A nanobody against a Cyclobacteriaceae HPt domain

The target was an HPt domain-containing protein from Cyclobacteriaceae, and the sequence used may represent one domain of it. The site was largely helical and combined a nonpolar patch with acidic and basic side chains. Every structure and binding outcome described here came from computation rather than experiment.

Target sequence: MIQLYADLKQKILEIAEGDEDFYKELTQAIYNGLIELKEVYSQGANEKDDLKIQQIRHKVKPTLMMFEFQTLIDELQLGKEIIESVGFNHEFYAHLEKFNNSLEDAIANTKLLLE

Starting nanobody: EVQLVESGGGVVQPGGSLRLSCAASGFVSKRDILYWYRQAAGIERELIATISHIGKANYVDSVKGRFTISRDNSENTMYLQMNSLRAEDTGLYYCARGNWRRGGYQYWGQGTLVTVSS

Residues are numbered sequentially along each chain, not by an antibody scheme. In the starting model, the binder's three loops, CDR1, CDR2 and CDR3, covered the target's nonpolar Ile15, Phe22, Leu26, Pro62, Met65, Met66 and Phe67. Binder residues Arg31, Lys56 and Arg101 formed salt bridges with target Asp19, Glu68 and Glu25, respectively, and the binder's framework joined in through Glu44 and Leu47. Each mutant was made from, and compared with, the best design so far, called the template.

His53Tyr appeared to have little effect on predicted binding to the target. The CDR2 histidine had rested against target Ile15 and Phe22, with hydrogen bonds to the Ile15 backbone and to Glu17, whereas tyrosine only grazed Glu17. New salt bridges from binder Lys30 and Arg31 to target Asp19 and Glu25 accompanied the change. The starting design remained the template.

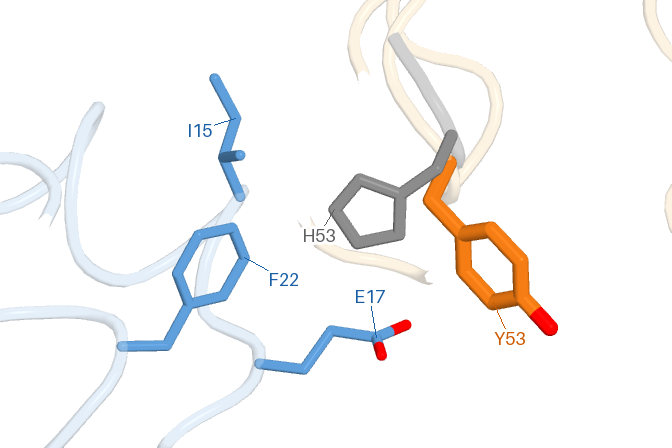
His53Tyr with target Ile15, Glu17 and Phe22, showing the old side chain in gray, the new one in orange and target residues in blue. These views use one predicted model apiece and draw its polar contacts as dashes; only those that persist from model to model count as bonds in the text.

Under Ile33Asp, the modelled interface became neither stronger nor weaker, and the replacement was dropped. Both side chains lay against target Met66, suggesting that this CDR1 position could tolerate a charge on a compact residue.

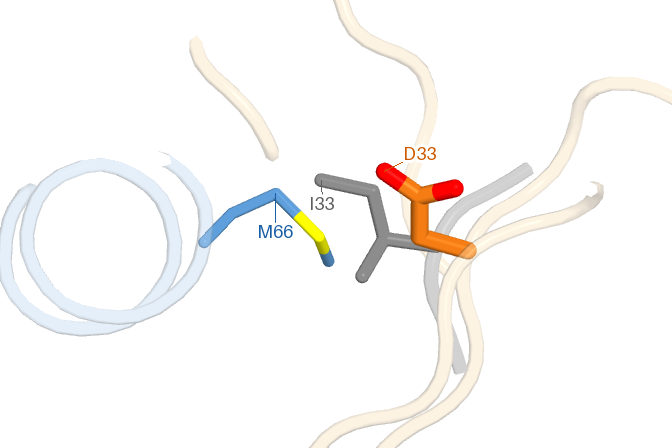
Ile33Asp beside target Met66.

In this binder, Gly104Glu did not appreciably alter predicted binding and was not kept. The CDR3 glycine had made no consistent contact. Glutamate reached target Lys59, but leaned on it without forming the salt bridge that their opposite charges might have allowed.

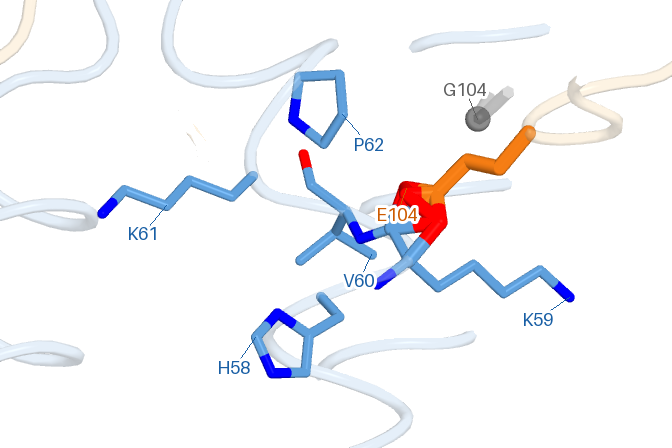
Gly104Glu with the target stretch from His58 to Pro62.

For Thr50Tyr, the computed verdict was a loss. Threonine in CDR2 had sat against target Met65, while the mutant could not be placed reliably on the target. A large ring may have lacked room there, although no dependable structure was available to show it. Threonine stayed.

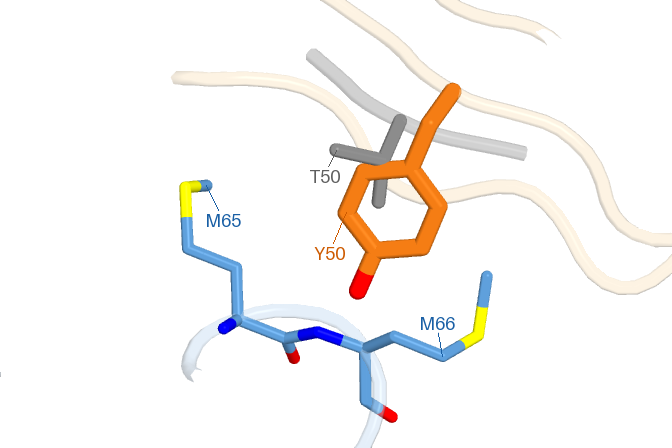
Thr50Tyr with target Met65 and Met66.

Asn58Phe appeared to improve predicted binding, and this mutant became the template. In CDR2, asparagine had touched only target Met65, whereas phenylalanine spread across Met65, Met66 and Glu68. Elsewhere, binder Tyr37 gained a hydrogen bond to the backbone of target His58, binder Lys56 paired with target Glu14, and binder Tyr105 met target Lys59, while binder Thr50 left Met65. Aromatic rings generally suit methionine, but the benefit could also have come from these wider adjustments or from removing the polar amide.

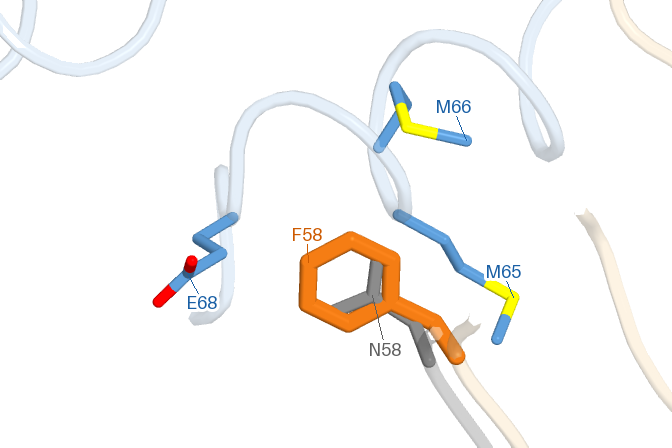
Asn58Phe with target Met65, Met66 and Glu68.

Under His53Arg, the interface was predicted to become much weaker. Arginine formed a salt bridge with target Glu17 but gave up histidine's hydrogen bond to the Ile15 backbone and its fit against Ile15 and Phe22. The neighboring binder Ile54 also lost its hold on Ile15. A flexible, charged chain seemed a poor substitute for a flat ring here, and histidine was retained.

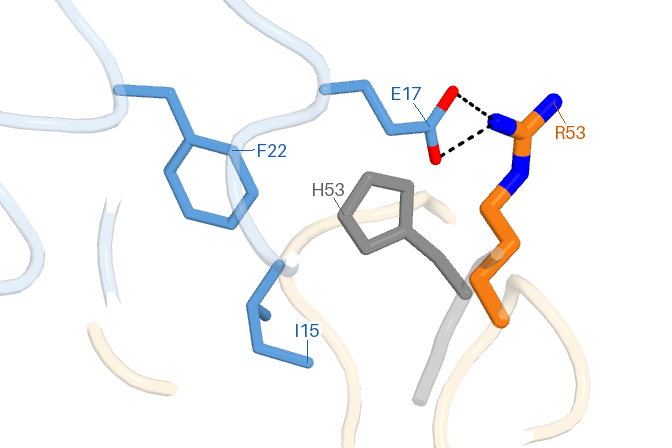
His53Arg with target Ile15, Glu17 and Phe22.

In this binder, Ser52Arg + Gly103Glu sharply reduced predicted binding, and neither was carried forward. Ser52 in CDR2 had lain against target Met66, and Gly103 in CDR3 had brushed target Lys59. The mutant yielded no trustworthy bound arrangement. Crowding by arginine beside the nonpolar patch was plausible, but the effects of the two replacements could not be separated.

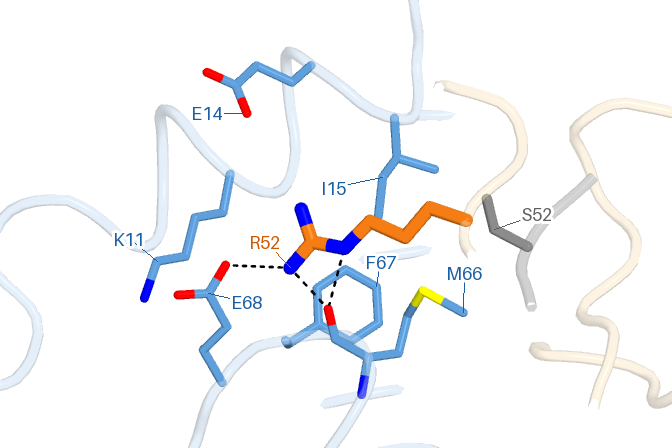
Ser52Arg with target Lys11, Glu14, Ile15, Met66, Phe67 and Glu68.

Ser52Pro was assessed next, and the prediction was a loss. Proline contacted target Ile15 in place of Met66. Binder His53 slipped off target Phe22, and binder Tyr37 lost its hydrogen bond to the target backbone. Proline restricts the main chain and may have reshaped CDR2 unfavorably. The template was unchanged.

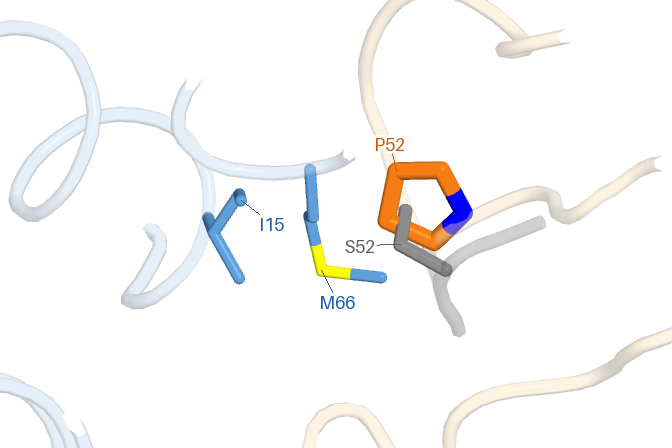
Ser52Pro with target Ile15 and Met66.

Tyr35Val appeared to leave predicted binding about where it was, and was not adopted. The smaller residue still met target Pro62 from CDR1, although several contacts shifted elsewhere. In this template, the aromatic ring and its hydroxyl seemed dispensable.

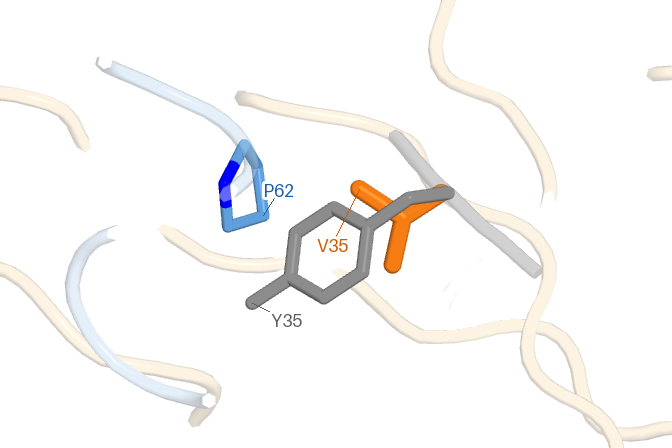
Tyr35Val beside target Pro62.

Under His53Ile, the modelled interface became far weaker, so histidine again stayed. Isoleucine made no lasting contact, abandoning target Ile15 and Phe22 along with the backbone hydrogen bond. Tyrosine had lost that bond too without a penalty, so the bond alone could not explain the series. The position may have preferred an aromatic ring, though tyrosine had been tried in an earlier template.

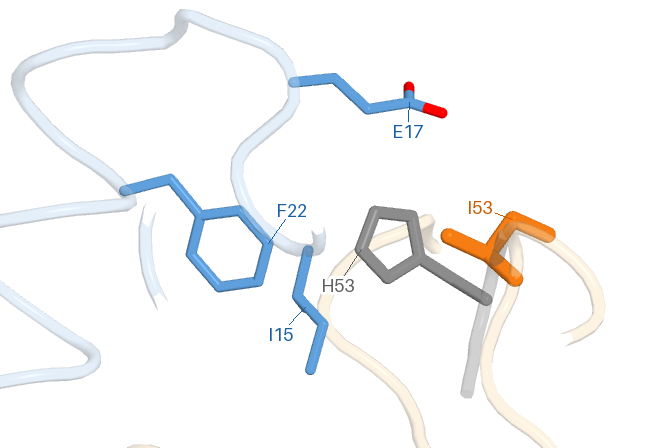
His53Ile with target Ile15, Glu17 and Phe22.

In this binder, Arg101Tyr + Gly104Ala reduced expected binding and was set aside. Within CDR3, tyrosine exchanged arginine's salt bridge to target Glu25 for contact with target Ala29, while the new alanine scarcely reached target Lys59. Binder Ile33, Tyr37 and Tyr105 also lost contacts. The missing charge pair was a reasonable suspect, but neither replacement was tried alone.

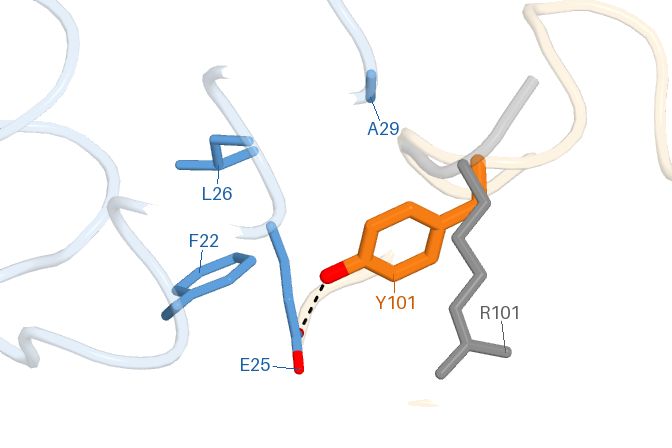
Arg101Tyr with target Phe22, Glu25, Leu26 and Ala29.

For Gly98Leu, the computed verdict was a gain, and it joined Asn58Phe in the template. The CDR3 glycine had no stable partner on the target, and leucine only skimmed target Thr63. Binder Gln106 gained a hydrogen bond to the backbone of target Lys59 as binder Tyr105 withdrew from that residue, and binder Lys56 left target Ile15. Leucine's faint contact explained little by itself, but replacing a flexible glycine may have steadied the loop.

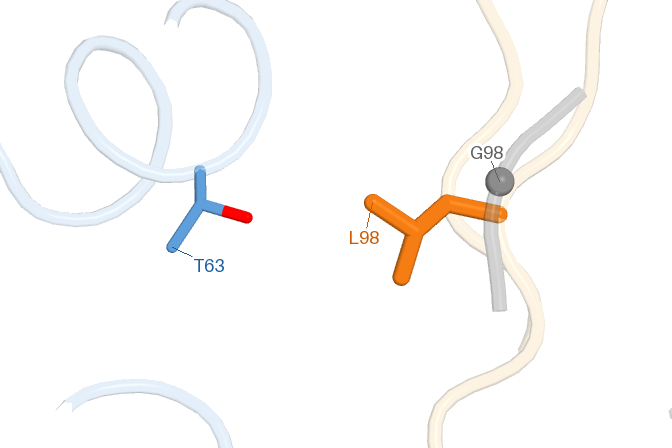
Gly98Leu beside target Thr63.

Ile33Leu + Ser52Ala appeared to improve predicted binding, and both entered the template. Leucine kept the contact with target Met66 and extended to Pro62. Alanine lay against Met66 as serine had, but without a hydroxyl, and binder Lys56 regained target Ile15. Together the replacements probably matched the nonpolar surface more closely, although neither could be credited separately.

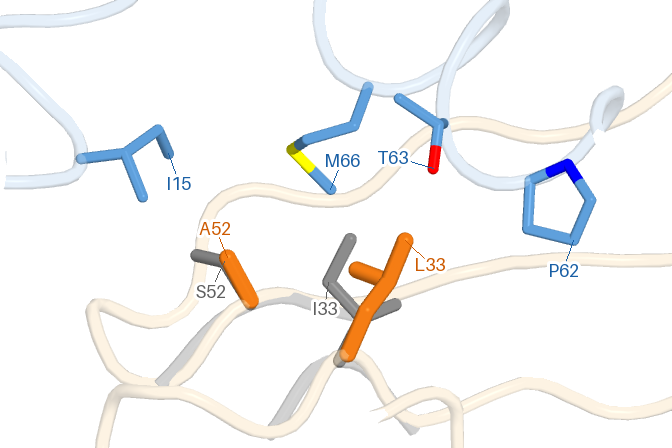
Ile33Leu + Ser52Ala with target Ile15, Pro62, Thr63 and Met66.

Under Leu33Tyr, the interface was expected to become much weaker, and leucine was kept. Tyrosine touched the same target residues, Pro62 and Met66, so the contacts did not account for the drop. Since isoleucine, aspartate and leucine had all been accommodated, excess bulk was a likelier cause than polarity.

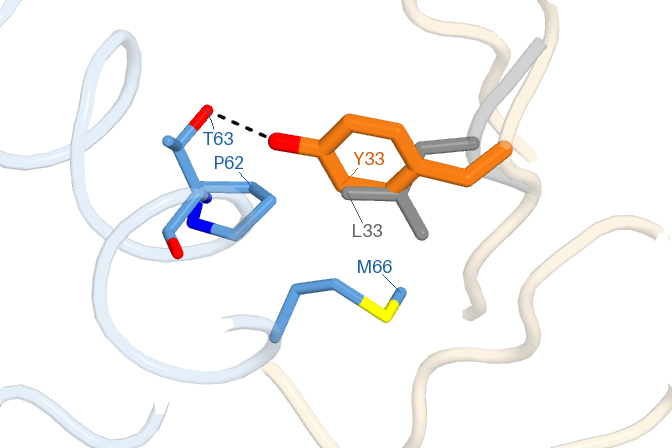
Leu33Tyr with target Pro62, Thr63 and Met66.

In this binder, Tyr35Leu reduced predicted binding and was discarded. Leucine still met target Pro62, while binder Arg45 in the framework lost contact with target His58. Valine had been tolerated in an earlier template, so loss of the ring was not a sufficient explanation, and the cause remained unclear.

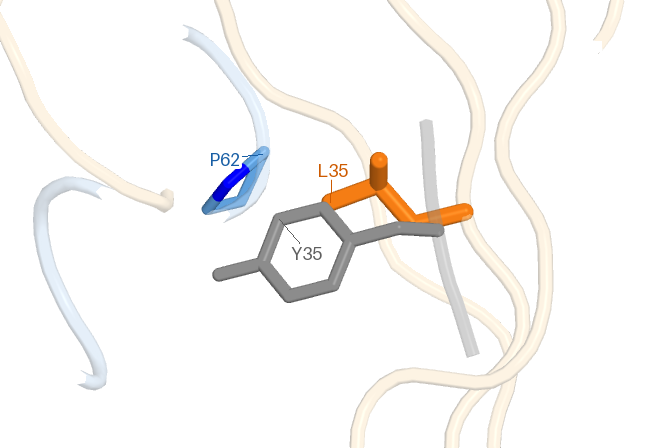
Tyr35Leu beside target Pro62.

Phe58Ala drew a neutral verdict from the computation, leaving the template as it was. Alanine retained target Met65 but lost Met66 and Glu68. The ring's broader reach was thus apparently unnecessary in this template, and the earlier gain at this position may have owed more to removing asparagine than to adding phenylalanine.

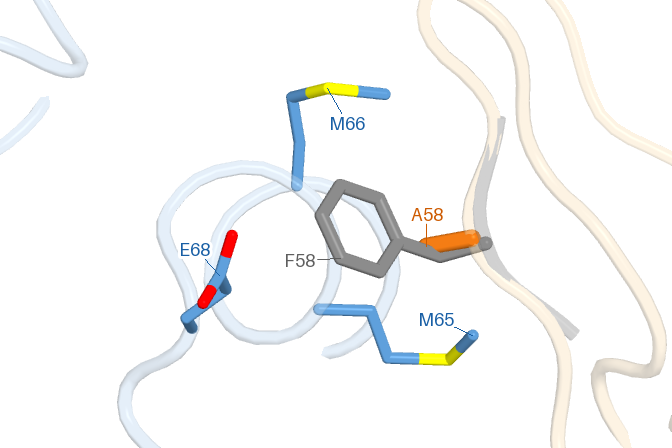
Phe58Ala with target Met65, Met66 and Glu68.

Ile54Tyr appeared to impair predicted binding and was not retained. Isoleucine in CDR2 had spanned target Glu14, Ile15 and Glu17, whereas tyrosine kept only Ile15. Binder Ala52 also parted from target Met66, and binder Lys56 lost its salt bridge to target Glu14. The larger ring may have displaced this stretch of the loop.

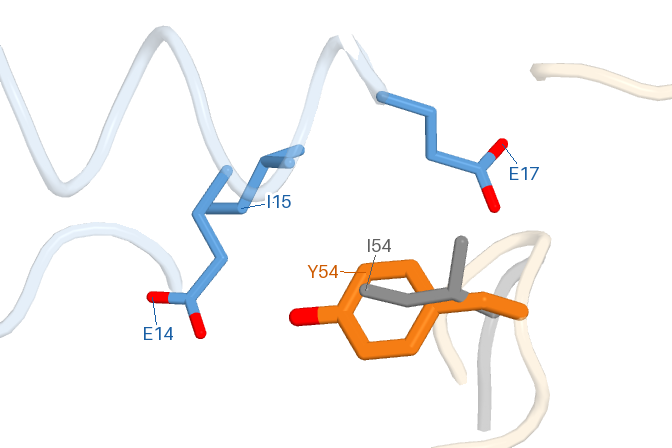
Ile54Tyr with target Glu14, Ile15 and Glu17.

Under Phe58Tyr, the modelled interface became neither stronger nor weaker, and phenylalanine stayed. Tyrosine preserved the contacts with target Met65, Met66 and Glu68 and added a hydrogen bond to Glu68. That bond may have done no more than repay the cost of separating both polar groups from water.

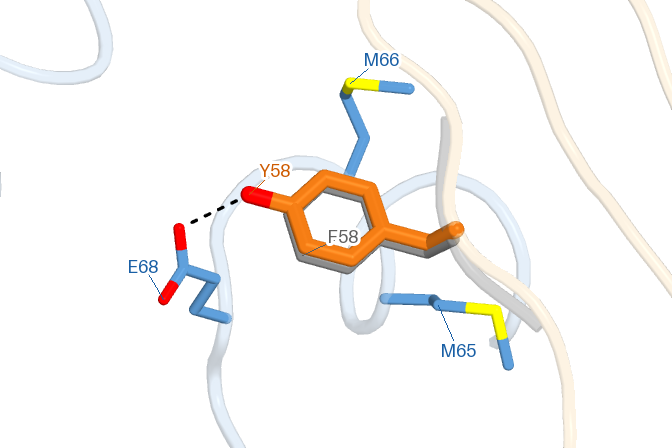
Phe58Tyr with target Met65, Met66 and Glu68.

The best design overall carried Ile33Leu + Ser52Ala + Asn58Phe + Gly98Leu. It was predicted to bind far better than the starting nanobody, and its interface was modelled with confidence.

Final nanobody: EVQLVESGGGVVQPGGSLRLSCAASGFVSKRDLLYWYRQAAGIERELIATIAHIGKAFYVDSVKGRFTISRDNSENTMYLQMNSLRAEDTGLYYCARLNWRRGGYQYWGQGTLVTVSS

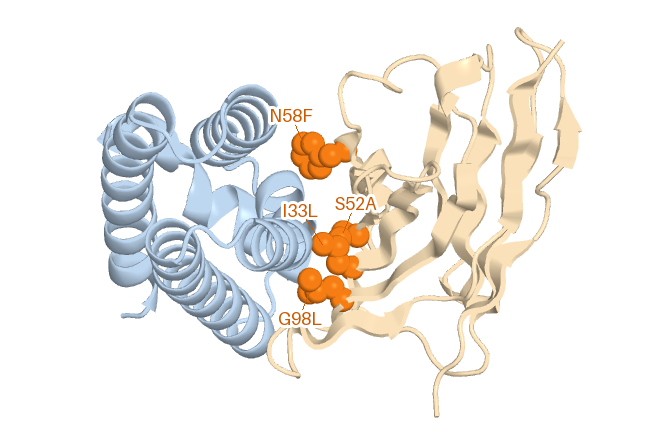
The whole final complex, with the target in pale blue, the binder in pale orange and the side chains that differ from the start as orange spheres.

The predictions favored a binder that covered the target's Pro62, Met65 and Met66 with nonpolar side chains of suitable size. Leucine at binder position 33 with alanine at 52 served well, and leucine was preferred to glycine at 98. At binder position 58, phenylalanine surpassed asparagine, but alanine and tyrosine later did about as well. Binder His53 and Ile54 held the region around target Ile15. Binder Trp100 lay against target Ile15, Leu26, Ala29, Met66 and Phe67, and the framework's Glu44 and Leu47 extended the interface, although these three were never varied. In the final model, the binder's basic Lys30, Arg31, Lys56 and Arg101 paired with the target's acidic side chains.

The predictions disfavored tyrosine at binder positions 33, 50 and 54, proline at 52, leucine at 35, and arginine or isoleucine at 53. Less certainly, because each came with a second replacement, they argued against introducing arginine at 52 or removing it from 101. On the whole, they favored compact side chains against the nonpolar patch, a ring at position 53, and positive charges facing the target's acids.